A methionine near the end of a helix marked the site on this target, a helix-turn-helix transcriptional regulator from the Burkholderia cepacia complex. The binder was an antibody Fv, with its heavy chain (HC) and light chain (LC) each numbered sequentially. Every structure and every change in binding here came from a model's assessment of predicted interfaces, with nothing measured.

Target: MRTSVQSPPAKPAPLKLYRIAEVARMLGVCRATVYNLVRDDRLTLVKIGRRASGITAASVEALVTNRSVE

Starting Fv: VH: EVQLVESGGGLVQPGGSLRLSCAASGFTISSAYMHWVRQAPGKGLEWVAYINSDGSITDYADSVKGRFTISADTSKNTAYLQMNSLRAEDTAVYYCARSAHGLPYPLLNPFLYWGQGTLVTVSS VL: DIQMTQSPSSLSASVGDRVTITCRASQDVLSVLAWYQQKPGKAPKLLIYSANKLQSGVPSRFSGSGSGTDFTLTISSLQPEDFATYYCQQNLITPWTFGQGTKVEIK

Predicted structure:
Amino acid sequence: MRTSVQSPPAKPAPLKLYRIAEVARMLGVCRATVYNLVRDDRLTLVKIGRRASGITAASVEALVTNRSVE
Amino acid sequence: EVQLVESGGGLVQPGGSLRLSCAASGFTISSAYMHWVRQAPGKGLEWVAYINSDGSITDYADSVKGRFTISADTSKNTAYLQMNSLRAEDTAVYYCARSAHGLPYPLLNPFLYWGQGTLVTVSS
Amino acid sequence: DIQMTQSPSSLSASVGDRVTITCRASQDVLSVLAWYQQKPGKAPKLLIYSANKLQSGVPSRFSGSGSGTDFTLTISSLQPEDFATYYCQQNLITPWTFGQGTKVEIK
């Protein structure tokens, strides 16, 4: 789920973030694919401060656990 | 019907080599991630290696890196585990496994399909 | 590596008992956790995936719960065919790791 960017709230960002490279390793894909998943709103990228960013753990969990397997 | 049949197990001396095969039917291995999981006698399960669907990415447990190589031959619909420099602690039943289908990233799907296993005994 | 620790290592229970097995991960594995049943001489069989989702064909007496680091497999009313060893597994980050197993014996 993509989060809209607005004026910073008083509270901190989501509890856990993963680096792009970590998500690539988890999914078994290249980094470009991770950025494509962010573009397609399959993963949520957030910024913490001016230079820190990451993929929310919640969006990774939703991507990898949300449907019945066959 | 998805089936996985392992073969190639046997008795081998320490330092020896052995190649395991996993013949797949009911699906094309080029559409799946294939795994090897082993179980030492009376012990628990240990993931060993995977190969992704087009063979471009592989990964290994630290205990076997540099000694084992996973590969696949799509023309024979078969995955392989080449085991070199075998040690007594490699003694185990080796299972071939395929992740479940249904999520966009097969790597994170659970192991739904397993073969019957093939026993490798490394005796000193 | 992420270590998975199951508790207890073994248990004995009677038909009809509620059985609870726990699995603790050394790091957060989100909900990317599976439970398997293994009977002697057989390959493991998937019971639960994504921590709490029941695999097709698995009896509804099996259930899973938890997220993060603490997970539970519950058998609500133990049946004679549930004699087996149960394993948890995280498959979020390689190397994928299994718990050491819990052997369930029927009295």

Residues without HC or LC are the target's. Initially, LC Leu92 and LC Ile93 lay against that methionine, Met26. HC CDR3 stretched from Leu27 to the C-terminal tail, while LC Leu30 rested on Tyr18, Val60 and Glu61.

HC p.Ile57Arg/p.His101Asp scored above the starting design and became the reference. HC Arg57 grazed Val29 as well as Gly28, while HC Asp101 traded a backbone hydrogen bond with Glu70 for an unfavorable pairing of negative charges. These contacts did little to explain the gain.

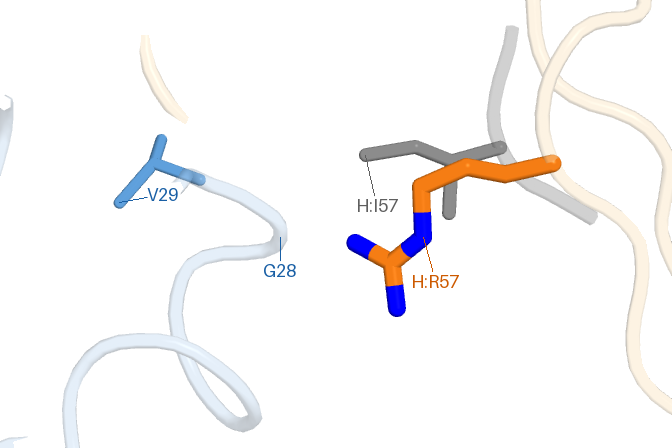
HC p.Ile57Arg near Gly28 and Val29, with the old side chain gray, the new one orange and target residues blue. These views use one predicted model apiece and draw its polar contacts as dashes; the description keeps to bonds found in a majority of the models.

HC p.Tyr105Gln with LC p.Leu30Val scored far below the reference. No reliable pose emerged. HC Tyr105 had covered Leu27, Val29, Leu37 and Leu63, a greasy patch probably ill suited to glutamine, and valine shortened the side chain facing Val60 and Glu61.

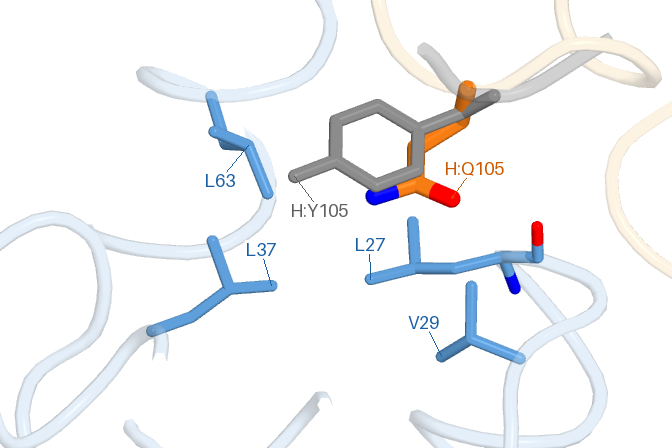
HC p.Tyr105Gln laid onto the earlier pose, with Leu27, Val29, Leu37 and Leu63.

HC p.Pro104Lys with LC p.Val32Leu was more likely to bind, by the model, and was kept. The pose shifted, and LC Leu32 packed against Val64, which valine had only brushed. HC Lys104 reached Asn66, where proline had made no lasting contact, but approached the like-charged Arg42. The added packing may have outweighed that repulsion.

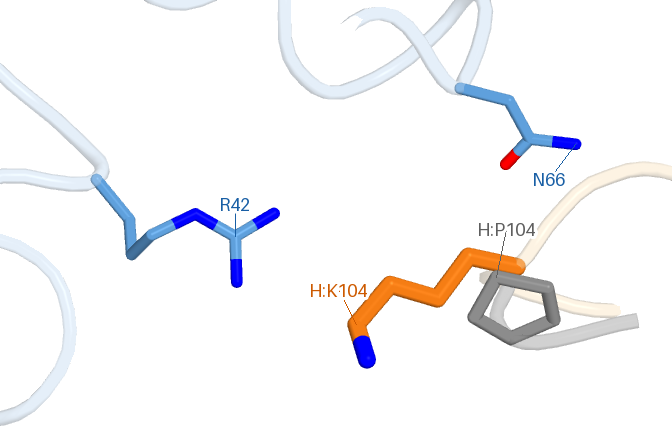
HC p.Pro104Lys with Arg42 and Asn66, the old binder laid onto the new pose.

HC p.Leu103Ile/p.Lys104Thr scored below the reference. In a shifted pose, HC Ile103 merely grazed Arg67, whereas leucine had rested on Thr65. HC Thr104 escaped Arg42 but lost Asn66, and fresh packing by HC Ala100 and HC Tyr105 apparently did not compensate.

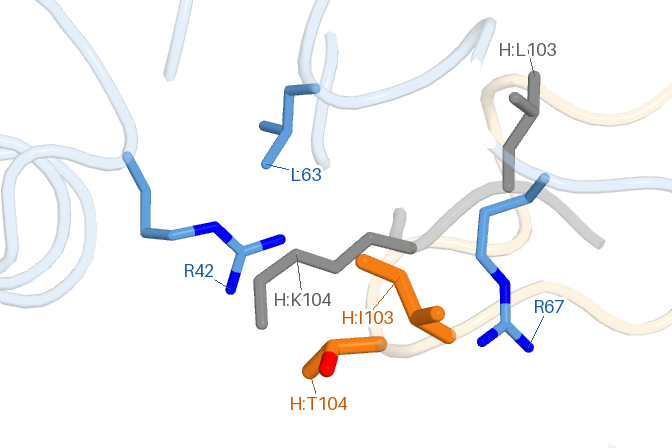
HC p.Leu103Ile/p.Lys104Thr with Arg42, Leu63 and Arg67, the old binder laid onto the new pose.

HC p.Leu103Val with LC p.Leu30His/p.Ile93Thr was much less likely to bind, by the model. It had no dependable pose. The original side chains had touched Thr65, Glu61 and the Glu22/Arg25/Met26 surface, respectively, so shrinking one and making two polar plausibly cost packing.

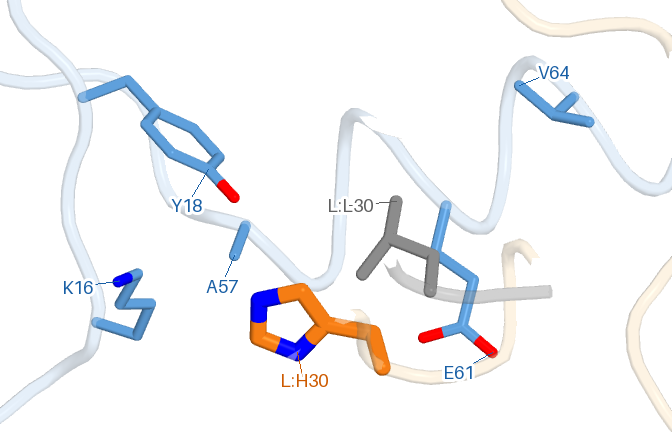
LC p.Leu30His with Lys16, Tyr18, Ala57, Glu61 and Val64.

HC p.Pro106Leu with LC p.Ser31Lys scored above the reference and replaced it. LC Lys31 packed on Glu61, an acidic partner suited to lysine, and made a backbone hydrogen bond there; serine had only skimmed Thr65. HC Leu106 lightly touched Leu27, Val29 and Leu63, which proline had not. The pose also moved, letting HC Tyr33 hydrogen-bond to the Gly28 backbone and relieving the repulsion between HC Lys104 and Arg42.

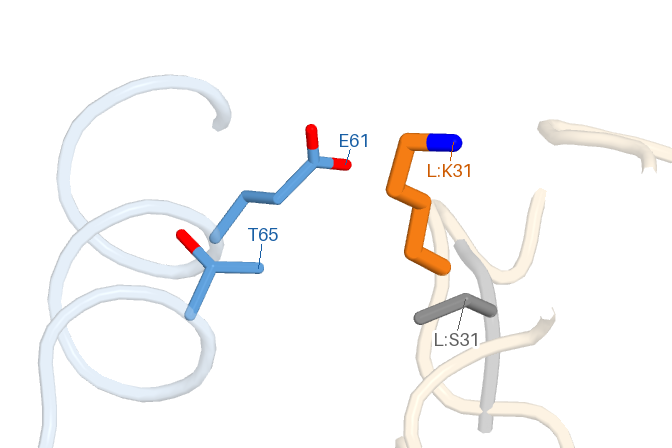
LC p.Ser31Lys with Glu61 and Thr65.

HC p.Asp101Phe with LC p.Asp28Glu/p.Leu30Ile fell far below the reference. LC Ile30 kept leucine's partners, Tyr18, Ala57 and Glu61. LC Glu28 lost faint contacts with Lys16 and Tyr18, and HC Phe101 grazed Glu70 but no longer Val69. Such small differences left the drop unexplained.

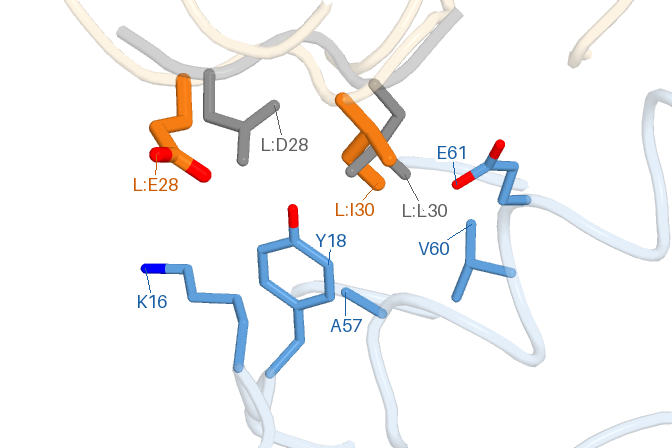
LC p.Asp28Glu/p.Leu30Ile with Lys16, Tyr18, Ala57, Val60 and Glu61.

HC p.Arg57Tyr with LC p.Leu30Tyr was far less likely to bind, by the model, and could not be placed reliably. HC Arg57 had packed on Val29 and hydrogen-bonded to its backbone, while LC Leu30 had fitted against Tyr18, Ala57 and Glu61. A rigid ring may have been awkward at either spot.

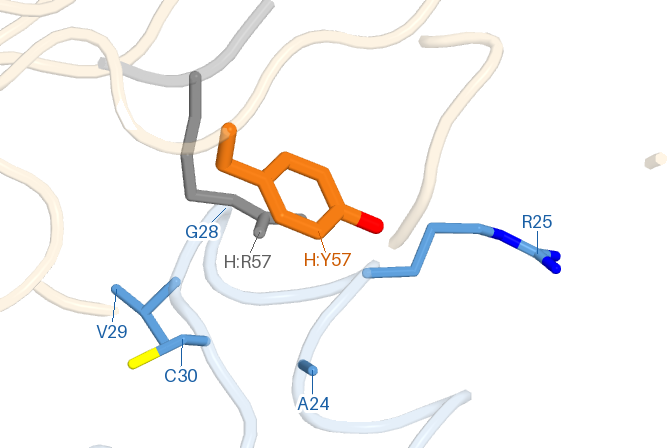
HC p.Arg57Tyr with Arg25, Gly28, Val29 and Cys30.

HC p.Leu106Ile with LC p.Leu30Tyr also scored far below the reference, again without a trustworthy pose. HC Leu106 had made only light contacts, so suspicion fell on the shared tyrosine, although it was never tested alone.

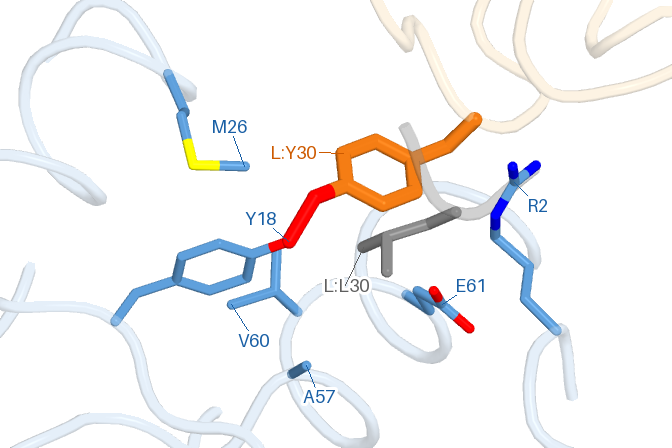
LC p.Leu30Tyr with Tyr18, Ala57, Val60 and Glu61.

HC p.Arg57Met/p.Leu103Ile/p.Phe111Leu scored above the reference and was carried forward. HC Met57 gave up arginine's hydrogen bond but packed on both Gly28 and Val29. HC Ile103 added Val64 to leucine's contacts with Leu63 and Arg67, and HC Leu107 gained Met26. HC position 111 had no steady contact either way. Broader nonpolar packing was the likely benefit, though the same isoleucine had appeared in a lower-scoring variant, so context seemed to matter.

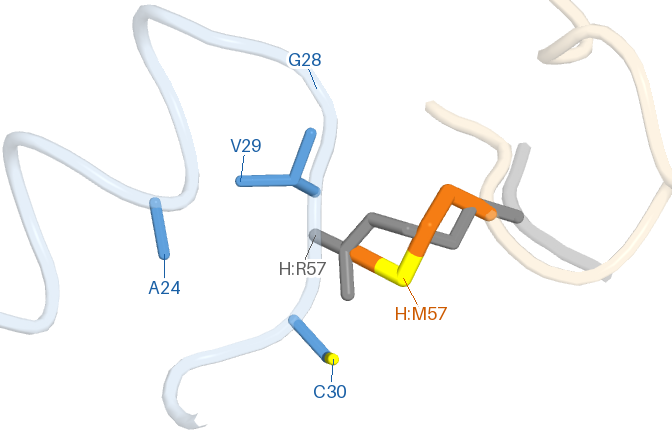
HC p.Arg57Met with Ala24, Gly28, Val29 and Cys30.

LC p.Ser50Thr/p.Thr94Pro scored about level with the reference and was not kept. LC Thr50 packed on Val64 and Thr65, where serine had only brushed Val64 and Arg67, yet brought no evident net gain. LC Pro94 preserved the hydrogen bond to Arg25, which ran through the backbone.

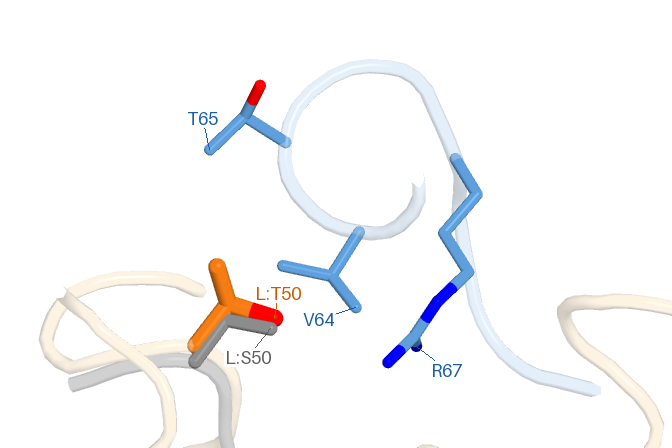
LC p.Ser50Thr with Val64, Thr65 and Arg67.

HC p.Leu108Tyr/p.Asn109Phe made binding much less likely, by the model. HC Leu108 had bridged Met26, Leu27, Leu63 and Val64 and made a backbone hydrogen bond with Arg67; tyrosine retained only Val64. HC Phe109 lost asparagine's hydrogen bond to Arg67, and neighboring packing loosened, suggesting the rings did not fit.

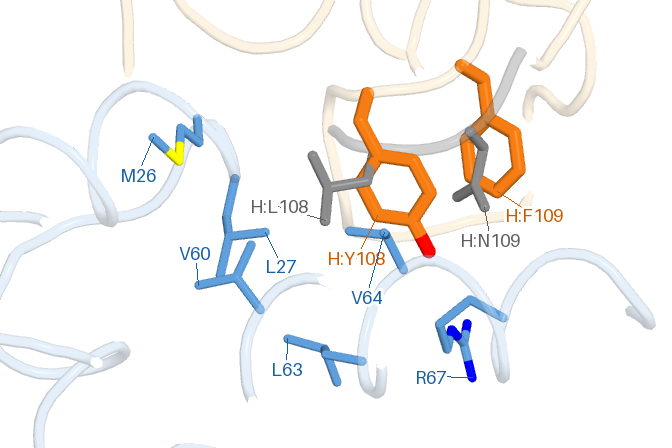
HC p.Leu108Tyr/p.Asn109Phe with Met26, Leu27, Leu63, Val64 and Arg67.

HC p.Asn52Asp with LC p.Asp28Lys landed far below the reference. HC position 52 grazed Gly28 as before. LC Lys28 lost aspartate's slight contact with Lys16, possibly through repulsion, although glutamate had lost it too. Nearby, LC Leu30 came away from Tyr18 and Ala57.

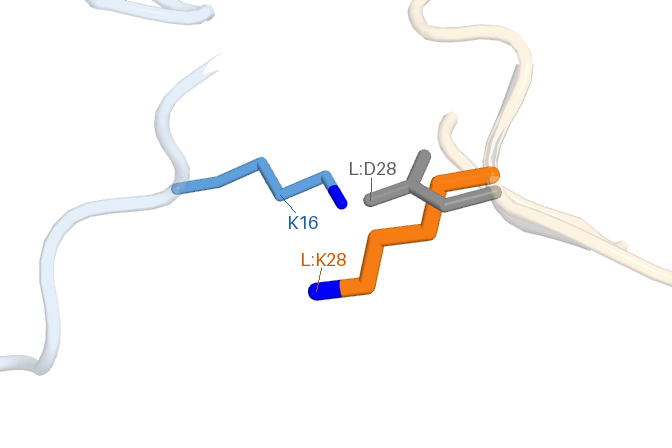
LC p.Asp28Lys with Lys16.

HC p.Leu107Arg with LC p.Ile93Val was much less likely to bind, by the model. HC Leu107 had covered Met26, Leu27 and Gly28, with a backbone-to-backbone hydrogen bond to Leu27. Arginine only skimmed Leu27, probably because its charge suited this nonpolar surface poorly. The shorter LC Val93 kept Met26 but lost Arg25.

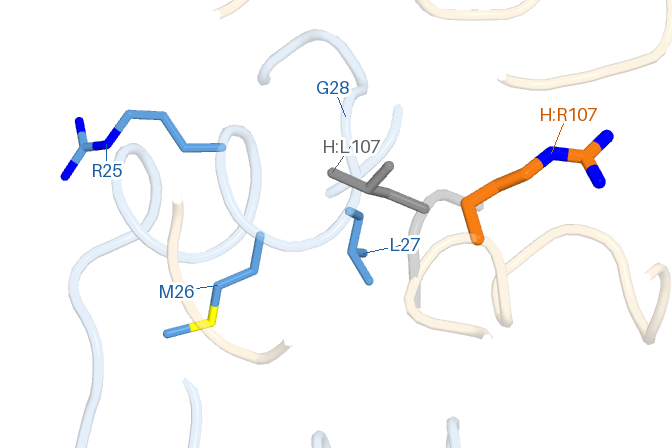
HC p.Leu107Arg with Arg25, Met26, Leu27 and Gly28.

HC p.Leu108Thr with LC p.Leu92Asn scored far below the reference. No credible pose was found. Both leucines had packed on Met26, and smaller polar replacements presumably left it poorly covered.

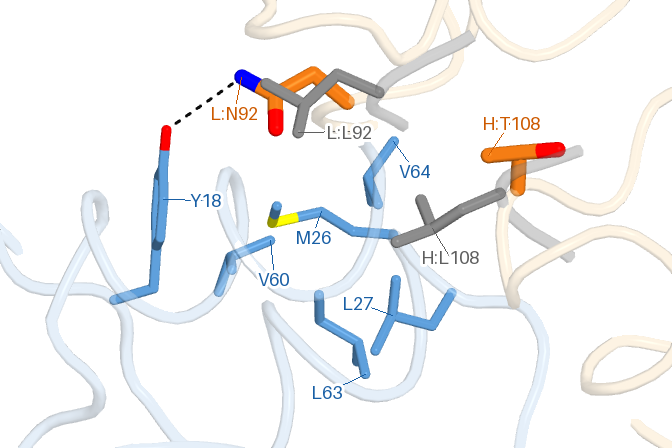
HC p.Leu108Thr and LC p.Leu92Asn with Met26, Leu27, Leu63 and Val64.

With HC p.Tyr33Phe and LC p.Leu92Tyr, binding was far less likely, by the model, and the pose was uncertain. Phenylalanine lacked the hydroxyl that let HC Tyr33 hydrogen-bond to the Leu27 and Gly28 backbone, while LC Tyr92 put a ring where leucine had met Met26. Either could have been responsible.

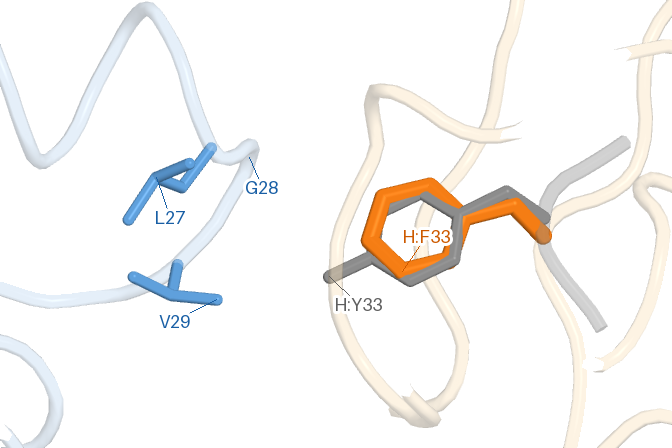
HC p.Tyr33Phe with Leu27, Gly28 and Val29.

LC p.Asp28Trp/p.Leu32Pro/p.Leu92Gly scored far below the reference. LC Trp28 packed on Lys16, which aspartate had only grazed, but LC Pro32 lost Val64 and LC Gly92 scarcely reached Met26. The pose slid toward new contacts with Val29 and Cys30, apparently a poor trade for that central packing.

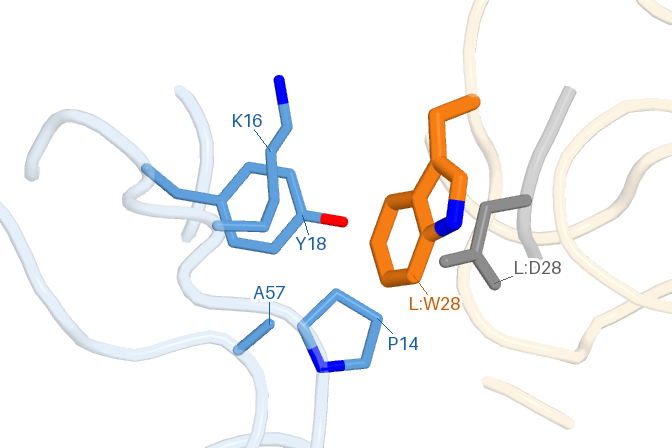
LC p.Asp28Trp with Pro14, Lys16, Tyr18 and Ala57.

HC p.Tyr105Arg/p.Leu106Tyr/p.Pro110Ile came out much less likely to bind, by the model. HC Tyr106 spread from Leu27 onto Val29, Thr33, Leu37 and Leu63, while HC Arg105 and HC Ile110 lost faint contacts with Val29 and Arg67, respectively. HC Ile103 left Leu63 and Val64, and HC Leu107 left Met26, so the wider coverage may have come at the core's expense.

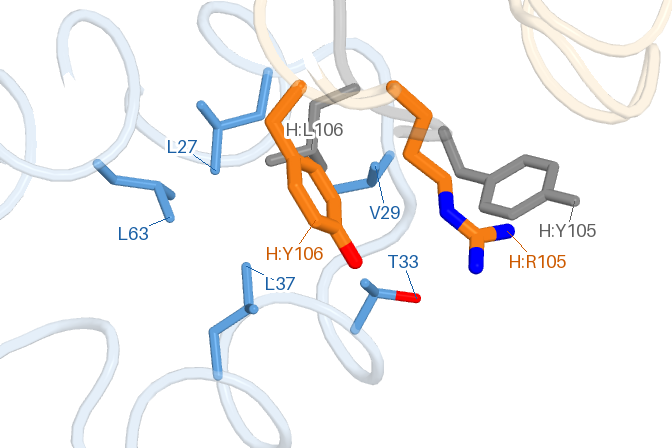
HC p.Tyr105Arg/p.Leu106Tyr with Leu27, Val29, Thr33, Leu37 and Leu63.

The best design overall carried HC p.Ile57Met/p.His101Asp/p.Leu103Ile/p.Pro104Lys/p.Pro106Leu/p.Phe111Leu and LC p.Ser31Lys/p.Val32Leu. It scored far above the start, with a confidently predicted interface.

Final Fv: VH: EVQLVESGGGLVQPGGSLRLSCAASGFTISSAYMHWVRQAPGKGLEWVAYINSDGSMTDYADSVKGRFTISADTSKNTAYLQMNSLRAEDTAVYYCARSADGIKYLLLNPLLYWGQGTLVTVSS VL: DIQMTQSPSSLSASVGDRVTITCRASQDVLKLLAWYQQKPGKAPKLLIYSANKLQSGVPSRFSGSGSGTDFTLTISSLQPEDFATYYCQQNLITPWTFGQGTKVEIK

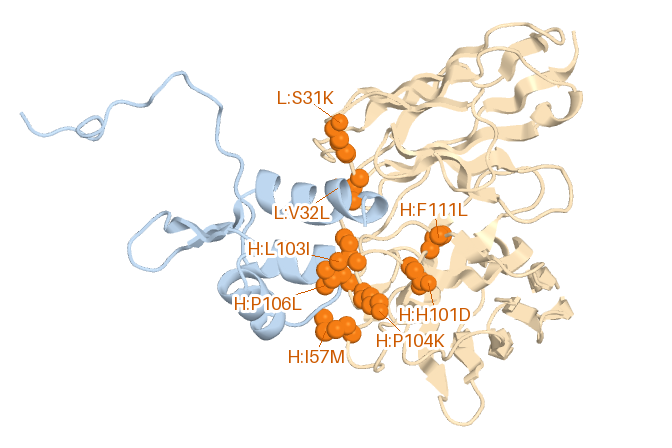
The final complex, target pale blue and binder pale orange, with side chains that differ from the start as orange spheres.

Since mutations always came in groups, individual preferences remained inferences. The predictions favored aliphatic side chains over Met26, Leu27, Leu63 and Val64: leucine at HC 106, 107 and 108 and LC 32 and 92, and isoleucine at HC 103 and LC 93. Around that core, they favored HC Tyr33 bonding to the Leu27 and Gly28 backbone, a long flexible residue at HC 57 by Val29, HC Asn109 on Arg67, and LC Lys31 on Glu61.

They disfavored placing charged, polar, much smaller or aromatic side chains in the core, even when a ring found new contacts. Every variant that replaced LC Leu30 or LC Asp28 also scored far lower, so the model's preference was to leave that edge alone.